# Editing a minibinder against a Salinibacter ruber nucleotidyltransferase domain

Target sequence: MTVSATNRSKTPPDTSQFARRIIKRLRGIGVRKIILFGSQVWGEPHSDSDLDVLVVLGDSEDPRTSAEKAALYRRVSRPLRDLQREWPLDLLVHSEGMHRNFRARDSAFVRKVLDEGKVIYDASD

Starting binder, 63 residues: PPPYPRVNRYFLIELLEFLDIPPPPDFHPEDPESPLGEAFYKFIDEDITDEEFRERIREILEQ

In silico complex, binder last:
Amino acid sequence: MTVSATNRSKTPPDTSQFARRIIKRLRGIGVRKIILFGSQVWGEPHSDSDLDVLVVLGDSEDPRTSAEKAALYRRVSRPLRDLQREWPLDLLVHSEGMHRNFRARDSAFVRKVLDEGKVIYDASD
Amino acid sequence: PPPYPRVNRYFLIELLEFLDIPPPPDFHPEDPESPLGEAFYKFIDEDITDEEFRERIREILEQ
């Protein structure tokens, strides 16, 4: 017996099914970690929000220019382009060093993302 | 071309800081079809250079 989620391309997919599709599309590009956050994860009732996604890439060198930072963004956003037609994604993309700096910030936003965000992929697993 | 998603404020703020352009205090860009959103996605798609992006953003934010 197979249990399946009833999901069609015309309706927003549930978060768990969509997370698996995100992970599959980002295979092979060097992802270290993927965290879902924002209203769709934290249970806020604003139903039409984009899905907030933080992708940490395993690059050891941080971008030194805006062009290099945009290239990190494109490396993640391009494989996800067709999924964005189904559920628009707000992407935040970090190298390892950028993510280390993010974690070091003393802000409520950072703490909420790290403590209450949903880690859907971790390469150390 | 497919419609762009909403501009991610956090990523755009990080990009502006890289370019040494301070974002306004009430900065909340979301509309990809606004002048700011258009400039952002043209830069991401490599349709404009770093210099062109800087120029557009400064003009937009000075209004």

The site on this nucleotidyltransferase domain-containing protein combines a helix, running from Ser66 past Tyr73 and Arg74, with a neighbouring strand carrying Asp90, Leu92 and His94. All structures and binding outcomes here are computed predictions, not measurements. Each design builds on the working design, the best so far, and is compared with it.

## p.Phe43Leu

Binder Phe43, in helix 2, rests on target Ser66 and Ala70. How does leucine fare?

Predicted affinity increases, and this becomes the working design. Leu43 also reaches target Ala67, suggesting that a smaller aliphatic group fits these small residues better.

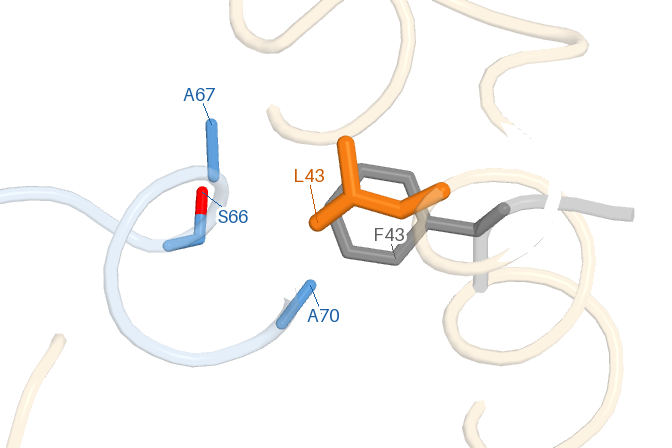
p.Phe43Leu beside target Ser66, Ala67 and Ala70, with the old side chain gray, the new orange and target residues blue. In every panel, a dashed line is a polar contact in that particular model; only those that persist from model to model count as bonds in the text.

## p.Arg6Pro/p.Glu17Asp

Binder loop residue Arg6 pairs with target Asp50 and hydrogen-bonds to the backbone of target Tyr73, Leu89 and Leu91. Binder Glu17, in helix 1, pairs with target Arg105. What happens when both change?

Predicted affinity decreases. Pro6, lacking a charge and a backbone NH, only grazes the target, and the shorter Asp17 holds no lasting contact. Either loss could be responsible.

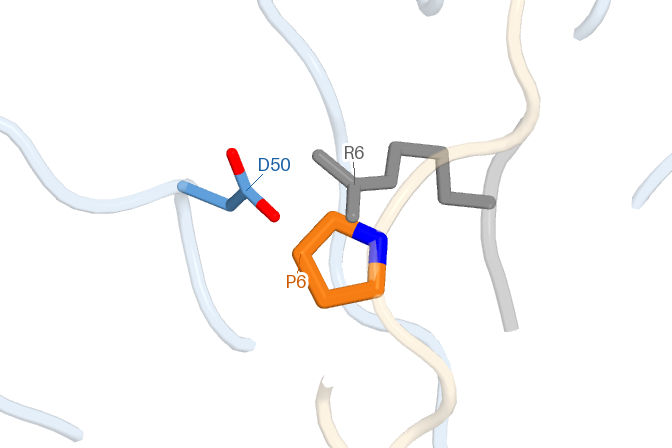
p.Arg6Pro near target Asp50, with the old binder overlaid on the new pose.

## p.Pro3Asp/p.Glu14Arg

Binder loop residue Pro3 touches target Arg81, while Glu14 in helix 1 hydrogen-bonds to target His94. What do the new charges do?

Predicted affinity is far lower, with no reliable binding pose. Arg14 might be repelled by target Lys69 and Arg105, but the edits cannot be separated.

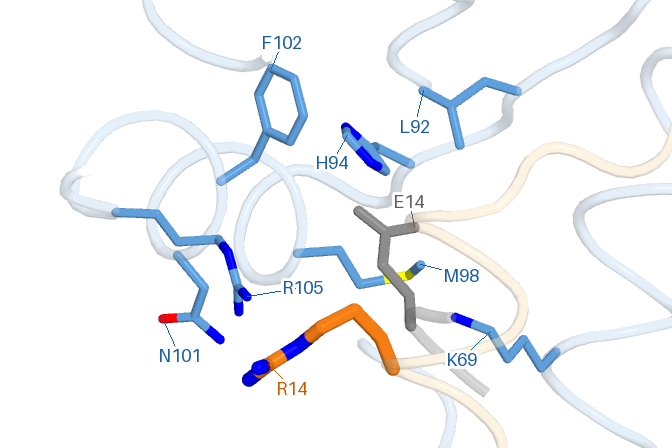
p.Glu14Arg overlaid on the earlier pose, near target Lys69, His94 and Arg105.

## p.Asp50Glu

The binder's own Asp50, in helix 3, hydrogen-bonds to target Ser66 and the backbone of Ser66 and Ala67. What does a longer acid do?

It is expected to hurt. Glu50 keeps the bonds to target Ser66 but loses the one to Ala67; aspartate's shorter reach probably caps this helix end better.

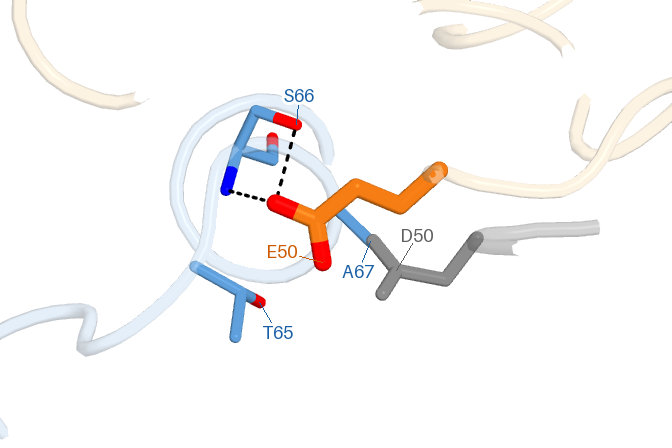
p.Asp50Glu beside target Thr65, Ser66 and Ala67.

## p.Leu19Glu

Binder Leu19, in helix 1, has no persistent target contact in the working design. How does glutamate compare?

Predicted affinity is lower, despite a new hydrogen bond to target Ser66. Leucine may matter for packing the binder itself.

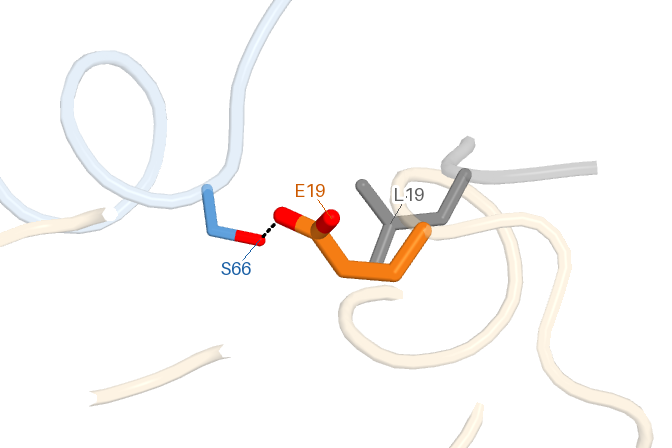
p.Leu19Glu beside target Ser66.

## p.Ile44Trp

Binder Ile44, in helix 2, lies against target Ala70, Tyr73 and Arg74. What does tryptophan do here?

Predicted affinity decreases sharply, and no dependable pose emerges. The indole is probably too bulky for this spot.

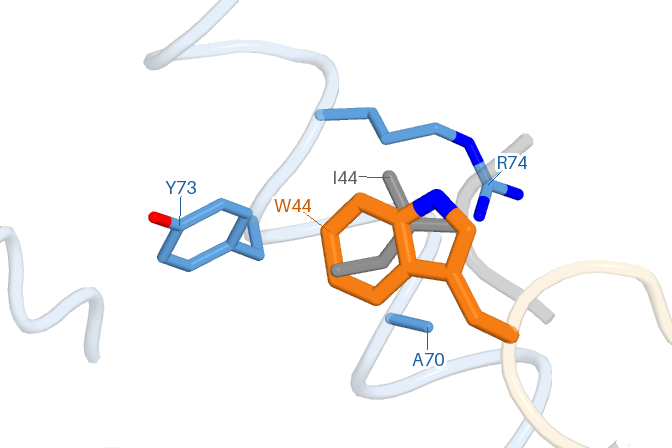
p.Ile44Trp among target Ala70, Tyr73 and Arg74.

## p.Phe53Val

Binder Phe53, in helix 3, touches target Ser66. What follows from shrinking it?

The edit is expected to hurt badly, leaving the binder's placement uncertain. So limited a contact hardly explains this; the ring may also support the binder's core.

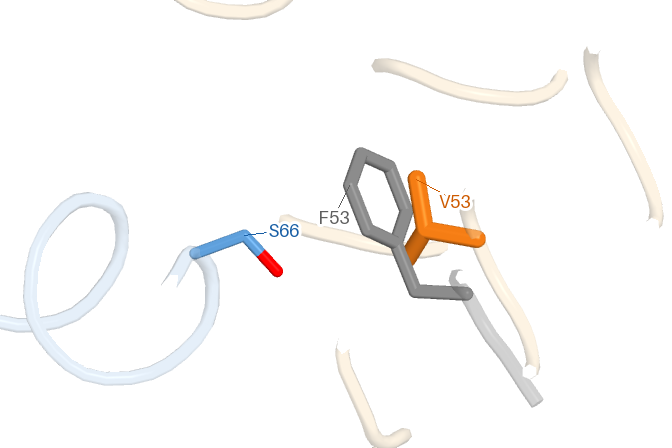
p.Phe53Val near target Ser66.

## p.Phe11Met

Binder Phe11, in helix 1, sits among target Lys69, Tyr73, Leu92 and Val93. How does methionine compare?

Predicted affinity decreases. Met11 loses target Val93, suggesting that a flexible chain fills this pocket less well than a ring.

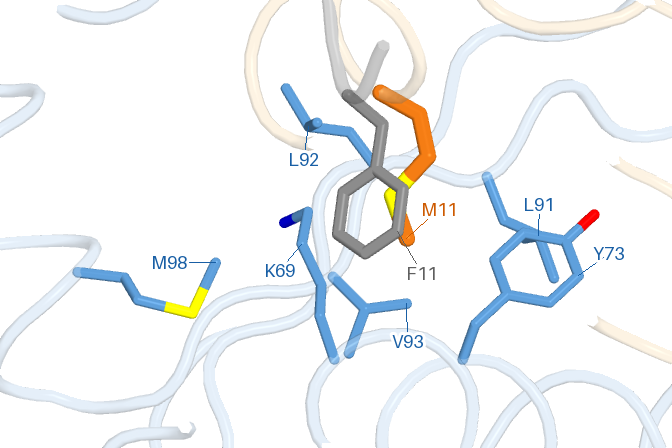
p.Phe11Met among target Lys69, Tyr73, Leu92 and Val93.

## p.Leu43Arg

Binder Leu43 covers target Ser66, Ala67 and Ala70. What does arginine bring?

It brings lower predicted affinity. Arg43 hydrogen-bonds to target Ser66 and touches Ala67 but leaves Ala70, apparently a poor trade for nonpolar packing.

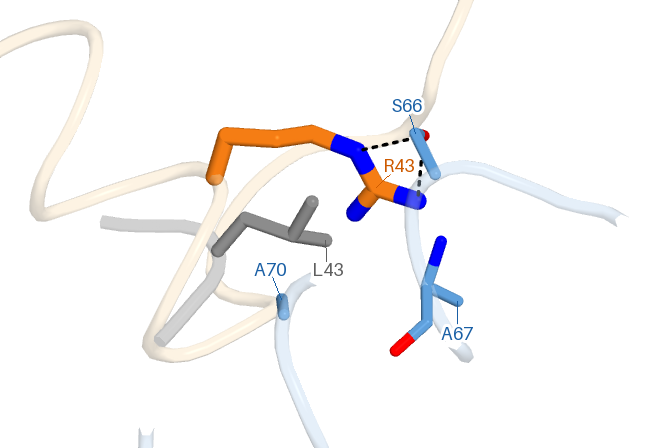
p.Leu43Arg beside target Ser66, Ala67 and Ala70.

## p.Phe11Tyr

Binder Phe11 still occupies the pocket of target Lys69, Tyr73, Leu92 and Val93. What does adding a hydroxyl do?

This is expected to hurt. Like methionine, tyrosine loses target Val93, so the pocket seems to prefer phenylalanine's particular shape and nonpolar tip.

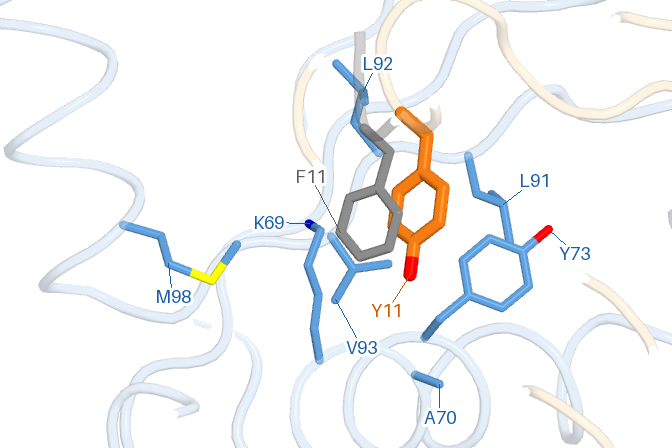
p.Phe11Tyr among target Lys69, Tyr73, Leu92 and Val93.

## p.Arg9Ile

Binder Arg9, in helix 1, just brushes target Asp90. How does isoleucine fare?

Predicted affinity is essentially unchanged, and the working design keeps arginine. Ile9 is equally peripheral, so this side chain probably contributes little.

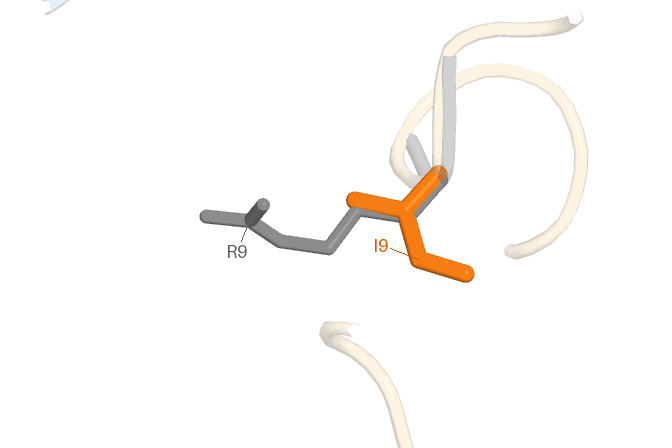
p.Arg9Ile, with no target residue close enough to draw.

## p.Asn8Ala/p.Pro24Ser

Binder loop residue Asn8 hydrogen-bonds to target Asp52, Asp90 and the Leu91 backbone, while Pro24, in another loop, has no regular target contact. What happens when both are replaced?

Predicted affinity increases, and both edits join the working design. Ala8 gives up those bonds and rests on target Tyr73, while Ser24 stays off the interface. Binder Arg9 gains a backbone hydrogen bond with target Asp90, and Tyr10 gains target Phe37 and Asp90. This segment may seat better, though neither edit can be credited alone.

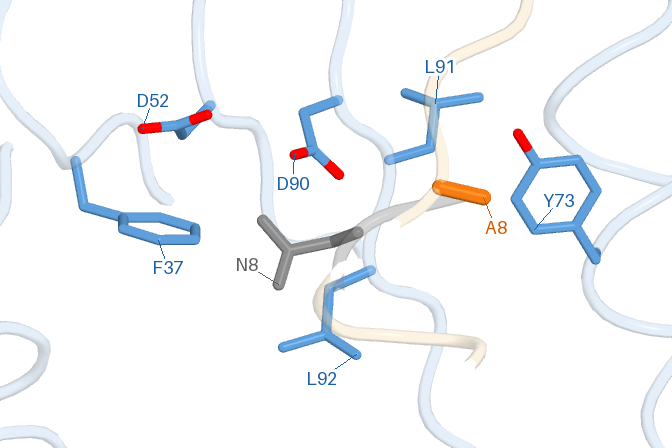
p.Asn8Ala near target Asp52, Tyr73, Asp90 and Leu91.

## p.Leu15Asp

Binder Leu15, in helix 1, leans on target Ser66 and Lys69. What does an acid do beside that lysine?

Predicted affinity is much lower, and no convincing pose remains. Burying a charge in place of nonpolar packing probably costs more than the lysine can repay.

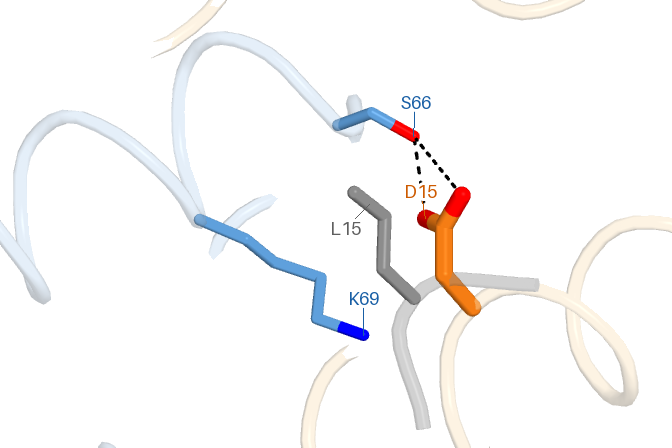
p.Leu15Asp near target Ser66 and Lys69.

## p.Tyr10Phe

Binder Tyr10, in helix 1, contacts target Phe37, Asp52, Asp90, Leu92 and Phe109. What does removing its hydroxyl do?

Predicted affinity decreases. Phe10 loses target Asp52 but keeps the rest; a wholly nonpolar ring may suit this partly acidic patch poorly.

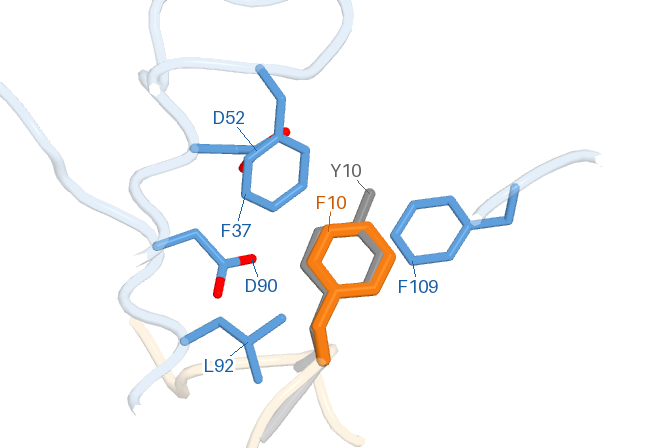
p.Tyr10Phe among target Phe37, Asp52, Asp90, Leu92 and Phe109.

## p.Tyr10His

Binder Tyr10 lies between the target's Asp52 and Asp90 and its nonpolar Phe37, Leu92 and Phe109. How does histidine compare?

Predicted affinity is higher, so His10 enters the working design. It keeps the nonpolar partners and touches neither aspartate, so losing target Asp52 cannot alone explain phenylalanine's result. A ring with some polarity may suit the patch, though the contacts do not settle why.

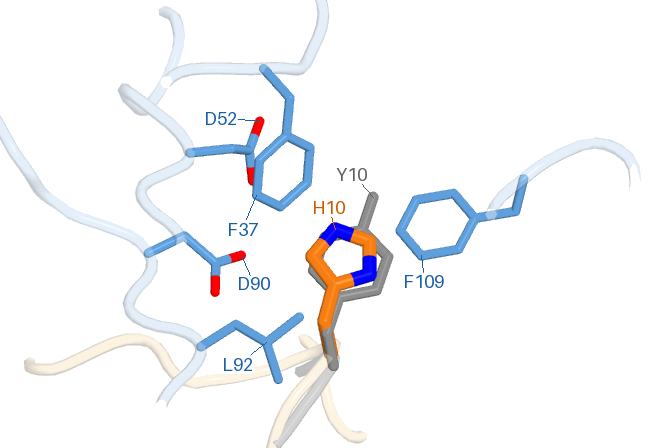
p.Tyr10His among target Phe37, Asp52, Asp90, Leu92 and Phe109.

## p.Ile44Phe/p.Phe53Tyr

Binder Ile44 touches target Ala70 and Tyr73 and shares a backbone hydrogen bond with Arg74; binder Phe53 touches target Ser66. What do larger side chains at both do?

Predicted affinity decreases steeply. Phe44 keeps its packing but loses the hydrogen bond, Tyr53 scarcely reaches target Ser66, and binder Phe11 slips off target Leu92 and Val93. Crowding at 44 would echo tryptophan, but either edit may be responsible.

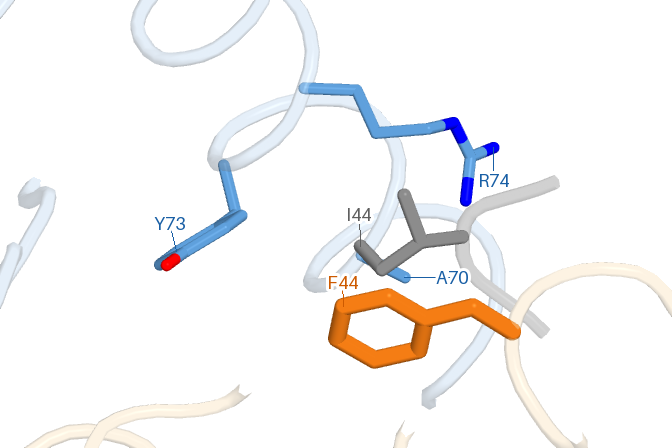
p.Ile44Phe among target Ala70, Tyr73 and Arg74.

## p.Glu46Arg

Binder Glu46, in the loop after helix 2, lies against target Arg74. What does reversing its charge do?

The reversal is expected to hurt greatly. Arg46 puts positive charge close to target Arg74, making repulsion the likely cause.

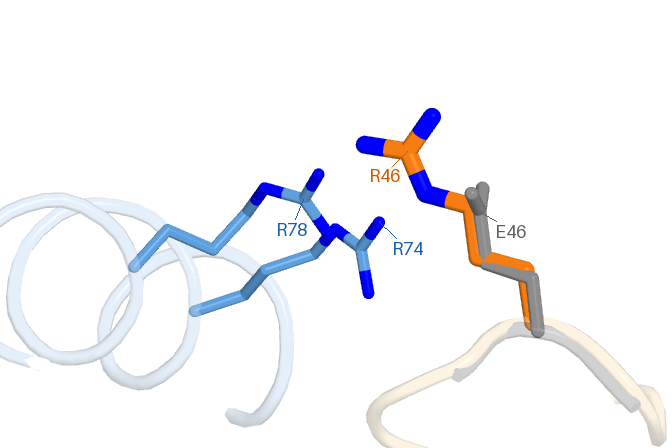
p.Glu46Arg near target Arg74 and Arg78.

## p.Leu15Ile

Binder Leu15 meets target Ser66 and Lys69. How does its isomer fare?

Predicted affinity is lower. Ile15 keeps target Lys69 but loses Ser66, so leucine's shape seems to matter as well as its hydrophobicity.

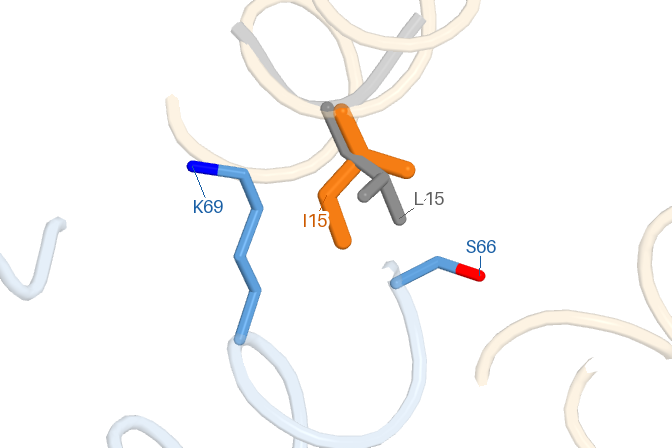
p.Leu15Ile near target Ser66 and Lys69.

## p.Ile44Val

Binder Ile44 rests on target Ala70 and Tyr73, with a backbone hydrogen bond to Arg74. What happens with one carbon fewer?

Predicted affinity increases, and the working design takes Val44. It keeps those contacts and also packs against target Arg74, while binder Phe40 gains target Ala70 and binder Tyr41 gains target Tyr73. Less bulk probably lets helix 2 settle closer, consistent with the results for larger residues.

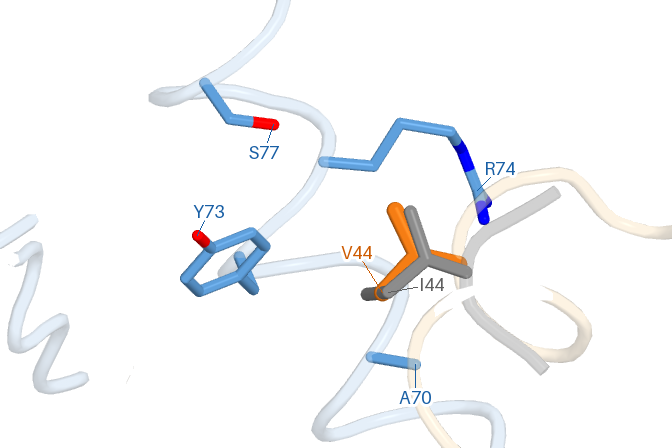
p.Ile44Val among target Ala70, Tyr73, Arg74 and Ser77.

## The final design

The best design carries p.Asn8Ala/p.Tyr10His/p.Pro24Ser/p.Phe43Leu/p.Ile44Val. Its interface is confidently modelled, and its predicted affinity is far higher than the starting binder's.

Final sequence: PPPYPRVARHFLIELLEFLDIPPSPDFHPEDPESPLGEAFYKLVDEDITDEEFRERIREILEQ

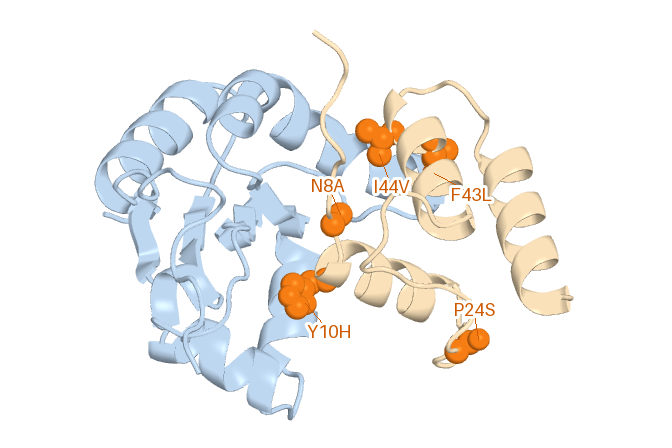
The final complex, with the target pale blue, the binder pale orange and changed side chains as orange spheres.

## What this target wants

Along binder helix 1, the predictions favor phenylalanine at 11, reaching between target Lys69, Tyr73, Leu92 and Val93, and leucine at 15, against target Ser66 and Lys69. At binder position 10, facing target Phe37, Leu92 and Phe109, they prefer histidine to tyrosine and tyrosine to phenylalanine. Binder Leu19 and Phe53 appear worth keeping despite little target contact.

On binder helix 2, the predictions favor compact aliphatic side chains, Leu43 and Val44, over the target's Ser66-to-Arg74 stretch. Around this patch they favor binder Glu46 beside target Arg74 and the short binder Asp50 at the end of the target helix. Binder Glu14 and Glu17 meet target His94 and Arg105, though neither was changed alone.

The predictions argue against bulk at binder position 44, charge in place of the leucines at 15, 19 and 43, and positive charge facing target Arg74. A new hydrogen bond does not by itself promise higher predicted affinity; here, well-fitted packing appears to count for more.